Side-chain choices for a minibinder against phosphoglycolate phosphatase

This site on bacterial phosphoglycolate phosphatase posed a mixed chemical problem. Its largely helical surface placed leucines and aromatic rings among glutamates and arginines, so a binder had to cover greasy patches without stranding the charges beside them. All structures and binding effects here were model predictions, and experiments might show something different.

Target sequence: MLRAILWDNDGVLVDTEQLFYEANRELFQPLGLELSAQHFFDWYLADNCGAWHLLEPRLSEAQAEELRSVRNRRYAARLASEHIPAIDGVTETLAALSPRVRMGVVTSSNADHFEIIHHRLDLLPHFEFVLTHESYTHSKPSPEPYLLGLQRMGVGADEALVIEDSPRGLQAATAAGIRCIVLRNALTRHYDFPGAWRVVDTMAQVQAEVEALL

Starting minibinder, 93 residues: MVKIKKKDVKKIKVNLIDPPGKLLVVLIETKDGTYIGVVVKSDLPDDTTEEDLEEIEEEIESMDEEEFEELLEILEEEVEKLEKKYGKKKRGR

Co-folded model of the target and the binder:
Amino acid sequence: MLRAILWDNDGVLVDTEQLFYEANRELFQPLGLELSAQHFFDWYLADNCGAWHLLEPRLSEAQAEELRSVRNRRYAARLASEHIPAIDGVTETLAALSPRVRMGVVTSSNADHFEIIHHRLDLLPHFEFVLTHESYTHSKPSPEPYLLGLQRMGVGADEALVIEDSPRGLQAATAAGIRCIVLRNALTRHYDFPGAWRVVDTMAQVQAEVEALL
Amino acid sequence: MVKIKKKDVKKIKVNLIDPPGKLLVVLIETKDGTYIGVVVKSDLPDDTTEEDLEEIEEEIESMDEEEFEELLEILEEEVEKLEKKYGKKKRGR
């Protein structure tokens, strides 16, 4: 019945969403925009366009891309200098589940950021593959990343489960026809996640829901 | 083409984004809105201070019309360089 789990990375395996918010907040401050937690929720967690459209006047696309490149390099430096913890309970959950079900990672993270984070962790042996930002053309909320995950697993959507933390990740999973467990965090606890198969607050609850399907 | 007259400028603010390649952000406030210039300044010292940026702001504020027009041309050239580097395709968040 359940044959595969497709795991998001940020806010699911590793505790990085606050740090990414801070990296963007710091980038926008000299541009004259104070990026709030609500801005981050709306435009980074619920949508994929970022806050570039909030600047008055708007930057050219080329200027935004240069600044995005700067943000990405500064974020990589912070990831390398800080201790990025695994999400509480995830090590135990992956160890309990990986003998029983096949698992892969489908992340919006750039490959270099993913490698920096996971170099210091020992989570990757549980996964058959990792799809990063570079692996696909259209990011979440497009279903493409999760459809590619299904293809890599060789399973149908009704045989898979997605674990996500964000509204746009949930939207990507549901658009791909895959049931999604949402793990909430401090940035998303106010949101009820319509369309989720389950909404939970701890990794132990994720594990319990998965085990009920095995 | 940006058409701002020096006499219409209300305020200049210069901020530094300090990554590899160092970027200056020049904010030019006018009655019709704010123009944002982004300039790659790889020749800035690593110890550039807020006071150094204030000196740049004062230099821009003291420009005559001809000097200011030249500045706008430089800022527009920087946008053109970035357009050649990245093209016009939107990249996401």

The first design made the edit V25L in binder strand 2, where valine rested against target L31. With V25L, the binder was predicted to hold the target less firmly, so the start remained the best design so far. No reliable bound pose emerged, but leucine's longer reach may have fitted poorly, and it generally suits a strand less well than valine.

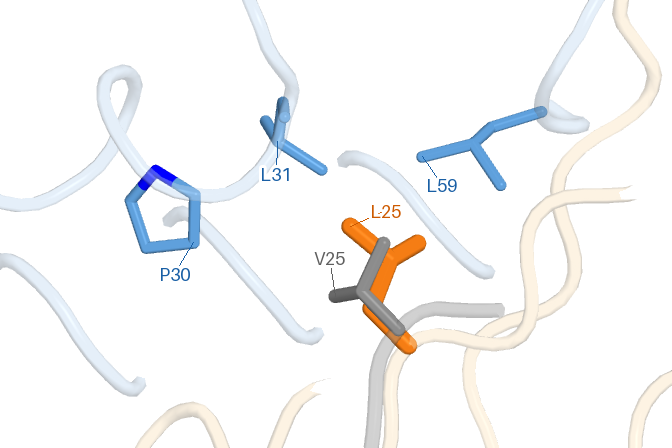
V25L is shown near target P30, L31 and L59, with the old side chain gray, the new one orange and target residues blue. The close-ups each come from a single predicted structure, whose polar contacts are dashed; the text goes by what most predictions agree on, which may be fewer bonds.

I17F/R91N changed a strand 1 isoleucine that touched target P30 and a tail arginine that lay along target E65 and R68, forming a salt bridge with E65. The variant showed reduced predicted binding and was set aside. Its placement was uncertain, and the bulky ring, the lost charge or both could have been responsible.

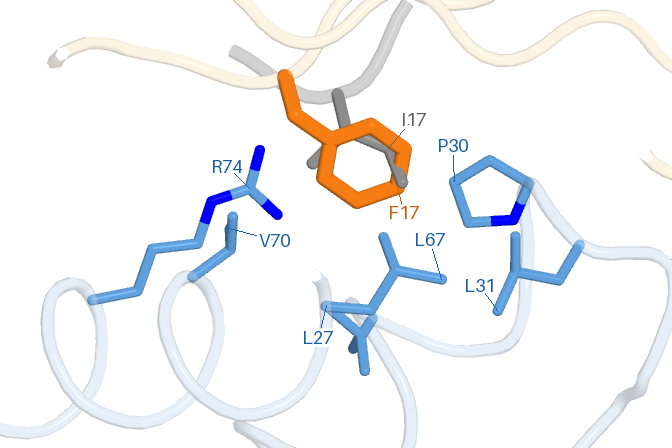
I17F is shown among target L27, P30, L31 and L67.

Y86F/R91K paired lysine at that tail position with an edit in binder helix 2, where Y86 contacted target A62, E65 and E66 and hydrogen-bonded to E66. Computed affinity decreased relative to the best design so far. There was no dependable pose to inspect, though phenylalanine lacks the bonding hydroxyl and lysine offers less reach than arginine.

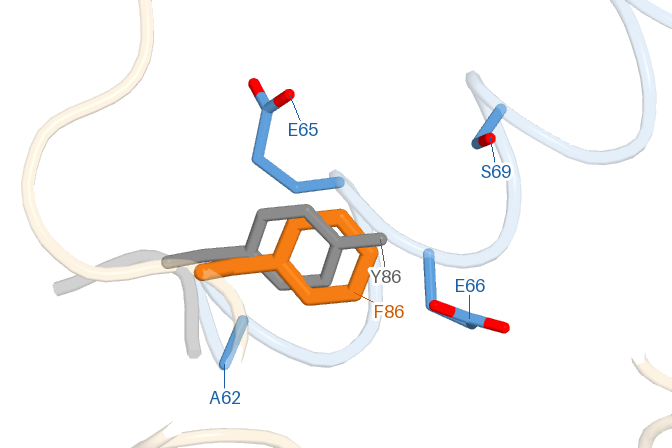
Y86F is shown beside target A62, E65, E66 and S69.

L82M replaced a helix 2 leucine nestled against target A62, Q63 and E66. The predicted call was far worse, with no convincing complex. Both side chains are hydrophobic, so leucine's branched shape may have mattered more than greasiness alone.

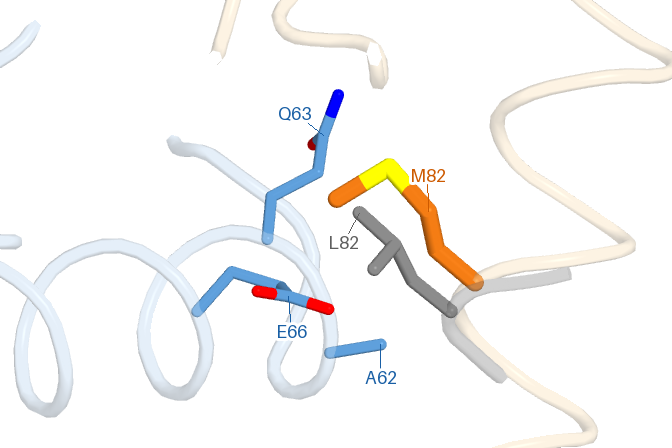
L82M is shown with target A62, Q63 and E66.

I17A trimmed the isoleucine on target P30 to a methyl group. With this edit, the binder was expected to hold the target far less firmly. The model could not settle on a pose; alanine probably left too little side chain to cover the nonpolar patch.

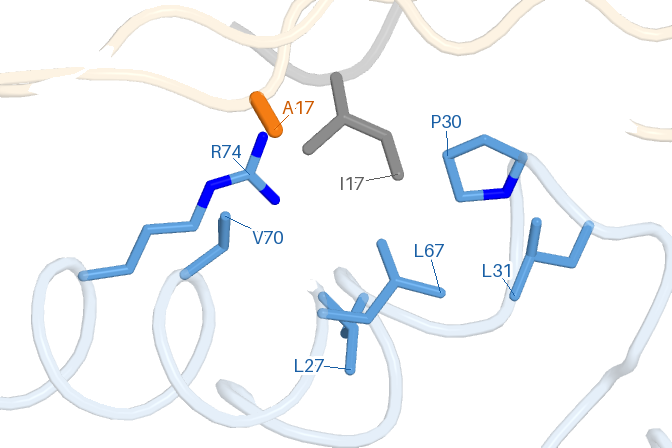
I17A is shown near target L27, P30, L31 and V70.

E83D shortened a helix 2 glutamate that leaned on target A62. This variant showed reduced binding in the model, and its position on the target was unclear. Since the charge was preserved, shorter reach or aspartate's weaker helix preference seemed the likelier cause.

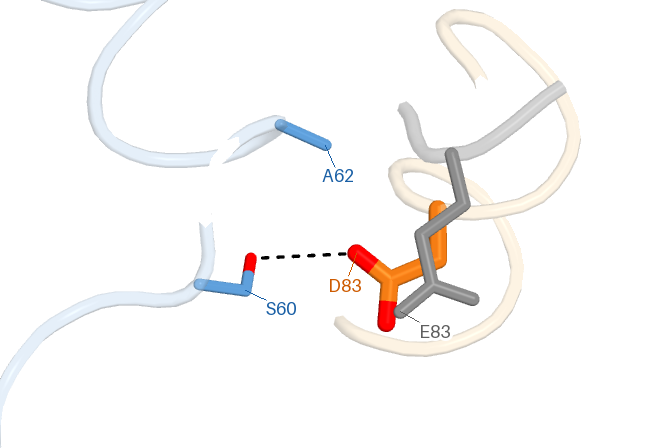
E83D is shown next to target S60 and A62.

E83N/Y86E altered that same contact with target A62 along with the tyrosine bonded to target E66. Predicted affinity fell sharply against the best design so far, leaving no trustworthy pose. A new acid beside target E65 and E66 plausibly caused repulsion, but the lost ring and the shorter residue at binder position 83 could also have contributed.

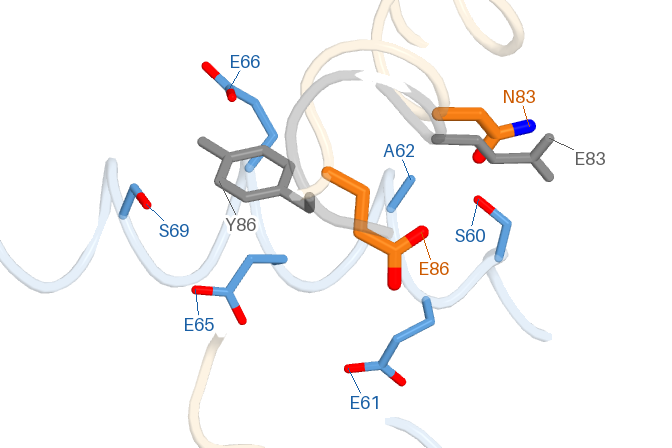
E83N/Y86E is shown with target E61, A62, E65 and E66.

R91E reversed the charge of the binder arginine paired with target E65. The computed verdict was far worse. Although no new contacts could be assigned, turning an attraction into a repulsion offered a likely explanation, consistent with the milder losses in designs carrying asparagine or lysine there.

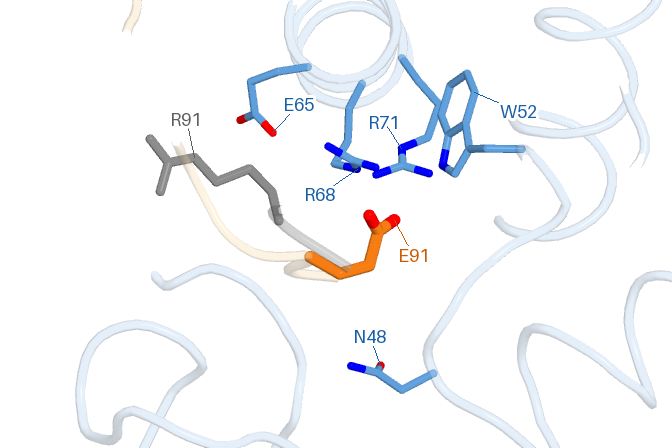
R91E, laid onto the earlier design's pose, is shown near target E65, R68 and R71.

I17N put a polar amide in place of the isoleucine touching target P30. With I17N, the modelled binder held the target far less firmly and had no well-defined pose, so the start still stood. Taken with alanine and the less damaging design containing phenylalanine, this suggested a need for hydrophobic bulk here.

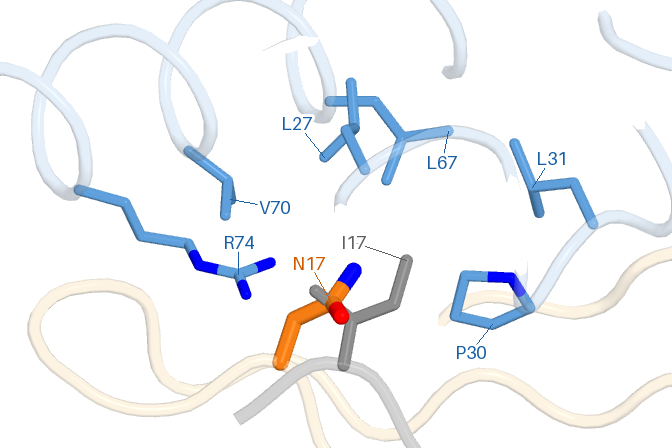
I17N is shown among target L27, P30, L31 and R74.

V38L/V40F enlarged two valines in binder strand 3, of which V38 only grazed target Q63 and V40 made no consistent target contact. The variant showed greatly improved predicted binding and became the best design so far. Binder L38 now packed against target Q63 and L67, while F40 still lacked a steady partner. Elsewhere, binder L23 lost contact with target L67 and V70, and binder Y86 with target A62. Leucine may have filled a gap and phenylalanine may have adjusted the binder's own packing, but neither was tested alone.

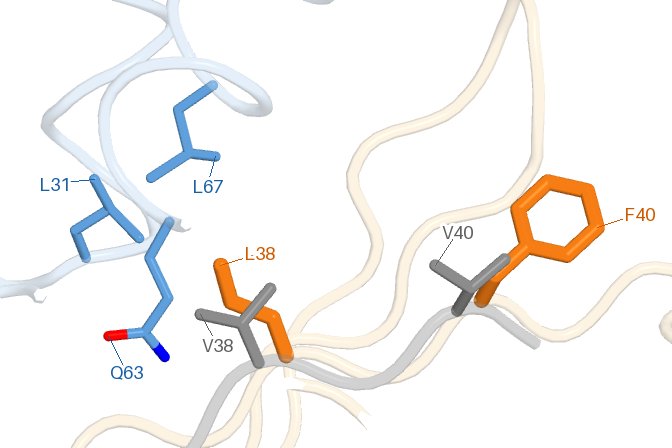
V38L/V40F is shown with target L31, Q63 and L67.

On that background, P20E/Y86H replaced a loop proline touching target R73 and the tyrosine lying against target E65 and E66. Expected affinity dropped steeply, and the pair was discarded. No credible pose resulted. Histidine may have failed to reproduce tyrosine's reach and hydrogen bond, although removing proline could also have loosened the loop.

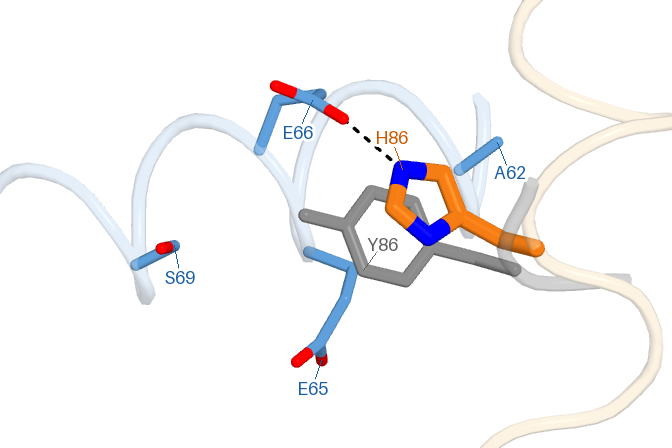
Y86H is shown beside target A62, E65, E66 and S69.

L38K/K85D changed the leucine on target Q63 and L67 and a helix 2 lysine that formed a salt bridge with target E66. The predicted call was far worse, with the binding geometry unresolved. Either edit could have hurt, since one brought a charge toward a target leucine and the other set acid against acid.

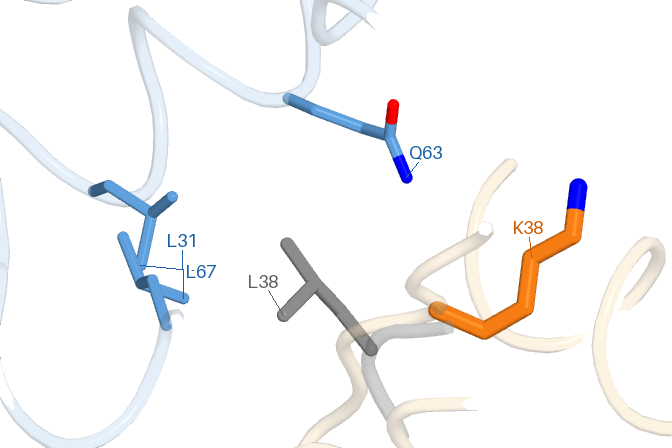
L38K, overlaid on the earlier design's pose, is shown near target L31, Q63 and L67.

P20E/R93Y replaced the proline on target R73 and the binder's terminal arginine. That arginine touched target F20 and Y44 and made hydrogen bonds involving backbone atoms with target Y44, N48 and R71, while sitting near the like charge of target R168. With these edits, the binder was predicted to hold the target more firmly, and both were carried forward. Binder Y93 packed against target F20, Y44, N48 and R168, retained the bonds to N48 and R71, and hydrogen-bonded to R168. Binder E20 had no persistent contact, while binder I17 gained target L27 and L31 and a backbone hydrogen bond to target R74. Exchanging repulsion for a hydrogen bond in an aromatic pocket plausibly helped.

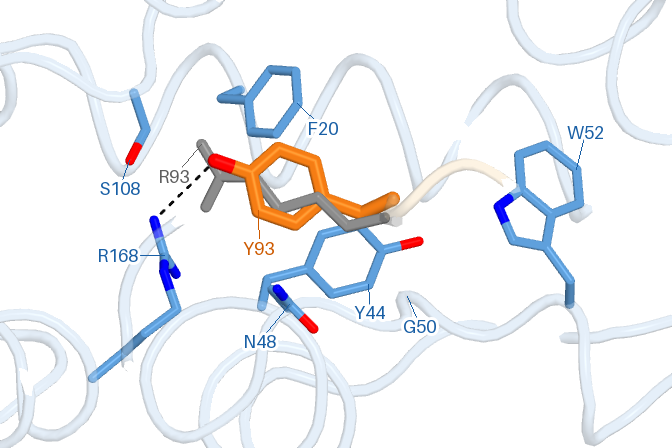
R93Y is shown among target F20, Y44, N48, W52 and R168.

Y93R kept binder E20 but restored arginine where tyrosine had met target F20, Y44, N48 and R168. The variant showed greatly reduced computed binding and could not be placed reliably, so tyrosine stayed. This isolated position 93 and supported the inference that tyrosine had driven the preceding gain.

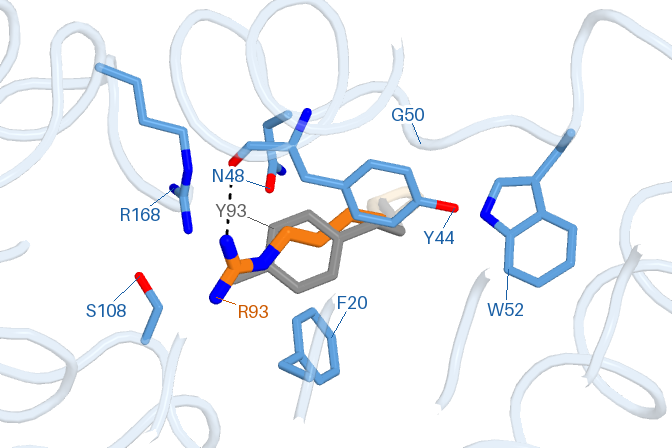
Y93R is shown with target F20, Y44, N48, W52 and R168.

N15I replaced a strand 1 asparagine that touched target P30 and hydrogen-bonded to its backbone. Predicted affinity decreased greatly relative to the best design so far, and the edit was dropped. The isoleucine contacted target P30 and L31 without that bond. Binder V39 picked up target Q63 and L67, but binder I17, I36 and L38 lost target P30, L59 and Q63, respectively. The hydrogen bond may have kept the sheet aligned on the target.

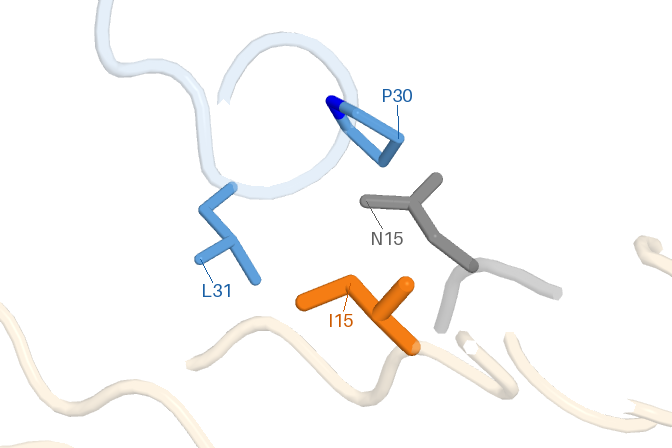
N15I is shown beside target P30 and L31.

G21T added a side chain at a binder loop glycine that had no regular contact with the target. The predicted call was better, making this the best design so far. Threonine only brushed target R73, while binder I36 lost target L59 and gained a backbone hydrogen bond to target Q63. These contacts did not clearly explain the gain; a stiffer loop was one possibility.

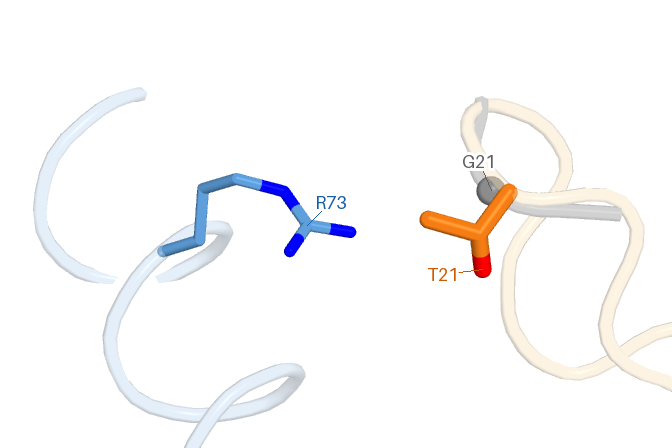
G21T is shown near target R73.

The overall best design was P20E/G21T/V38L/V40F/R93Y, with a confidently modelled interface and far better predicted binding than the start.

Final sequence: MVKIKKKDVKKIKVNLIDPETKLLVVLIETKDGTYIGLVFKSDLPDDTTEEDLEEIEEEIESMDEEEFEELLEILEEEVEKLEKKYGKKKRGY

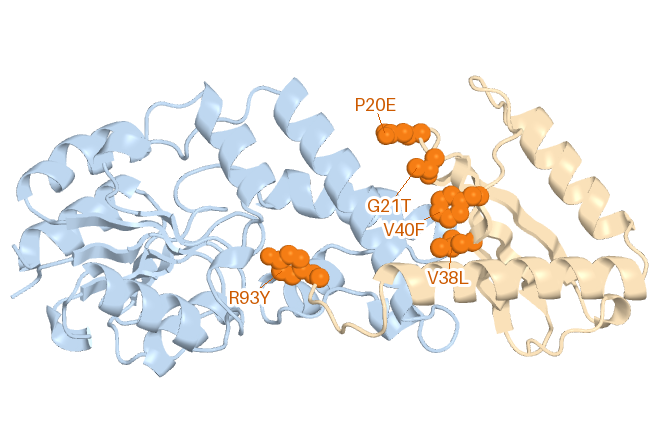
The whole final complex is shown with the target pale blue, the binder pale orange and side chains that differ from the start as orange spheres.

On the binder's sheet, the predictions favored well-fitted hydrophobic side chains: I17 against target L27, P30, L31 and L67, V25 against target L31, and L38 against target Q63 and L67. Binder F40 arrived with L38 and touched target E66 in the final model. Beside that patch, binder N15 supplied a hydrogen bond to the target backbone. Threonine was preferred to glycine at binder position 21, and nearby binder D18 and E20 ended up in salt bridges with target R73, though no benefit was isolated for either acid.

Along the binder's helix and tail, the predictions favored branched L82, full-length E83 and hydrogen-bonding Y86, with positive K85 and R91 facing target E66 and E65. At the tip they preferred Y93, a neutral ring able to meet target F20 and Y44 and bond to target R168. They argued against like charges facing each other, small or polar residues at binder position 17, trading the N15 hydrogen bond for grease, and assuming that conservative edits such as V25L, L82M or E83D were harmless.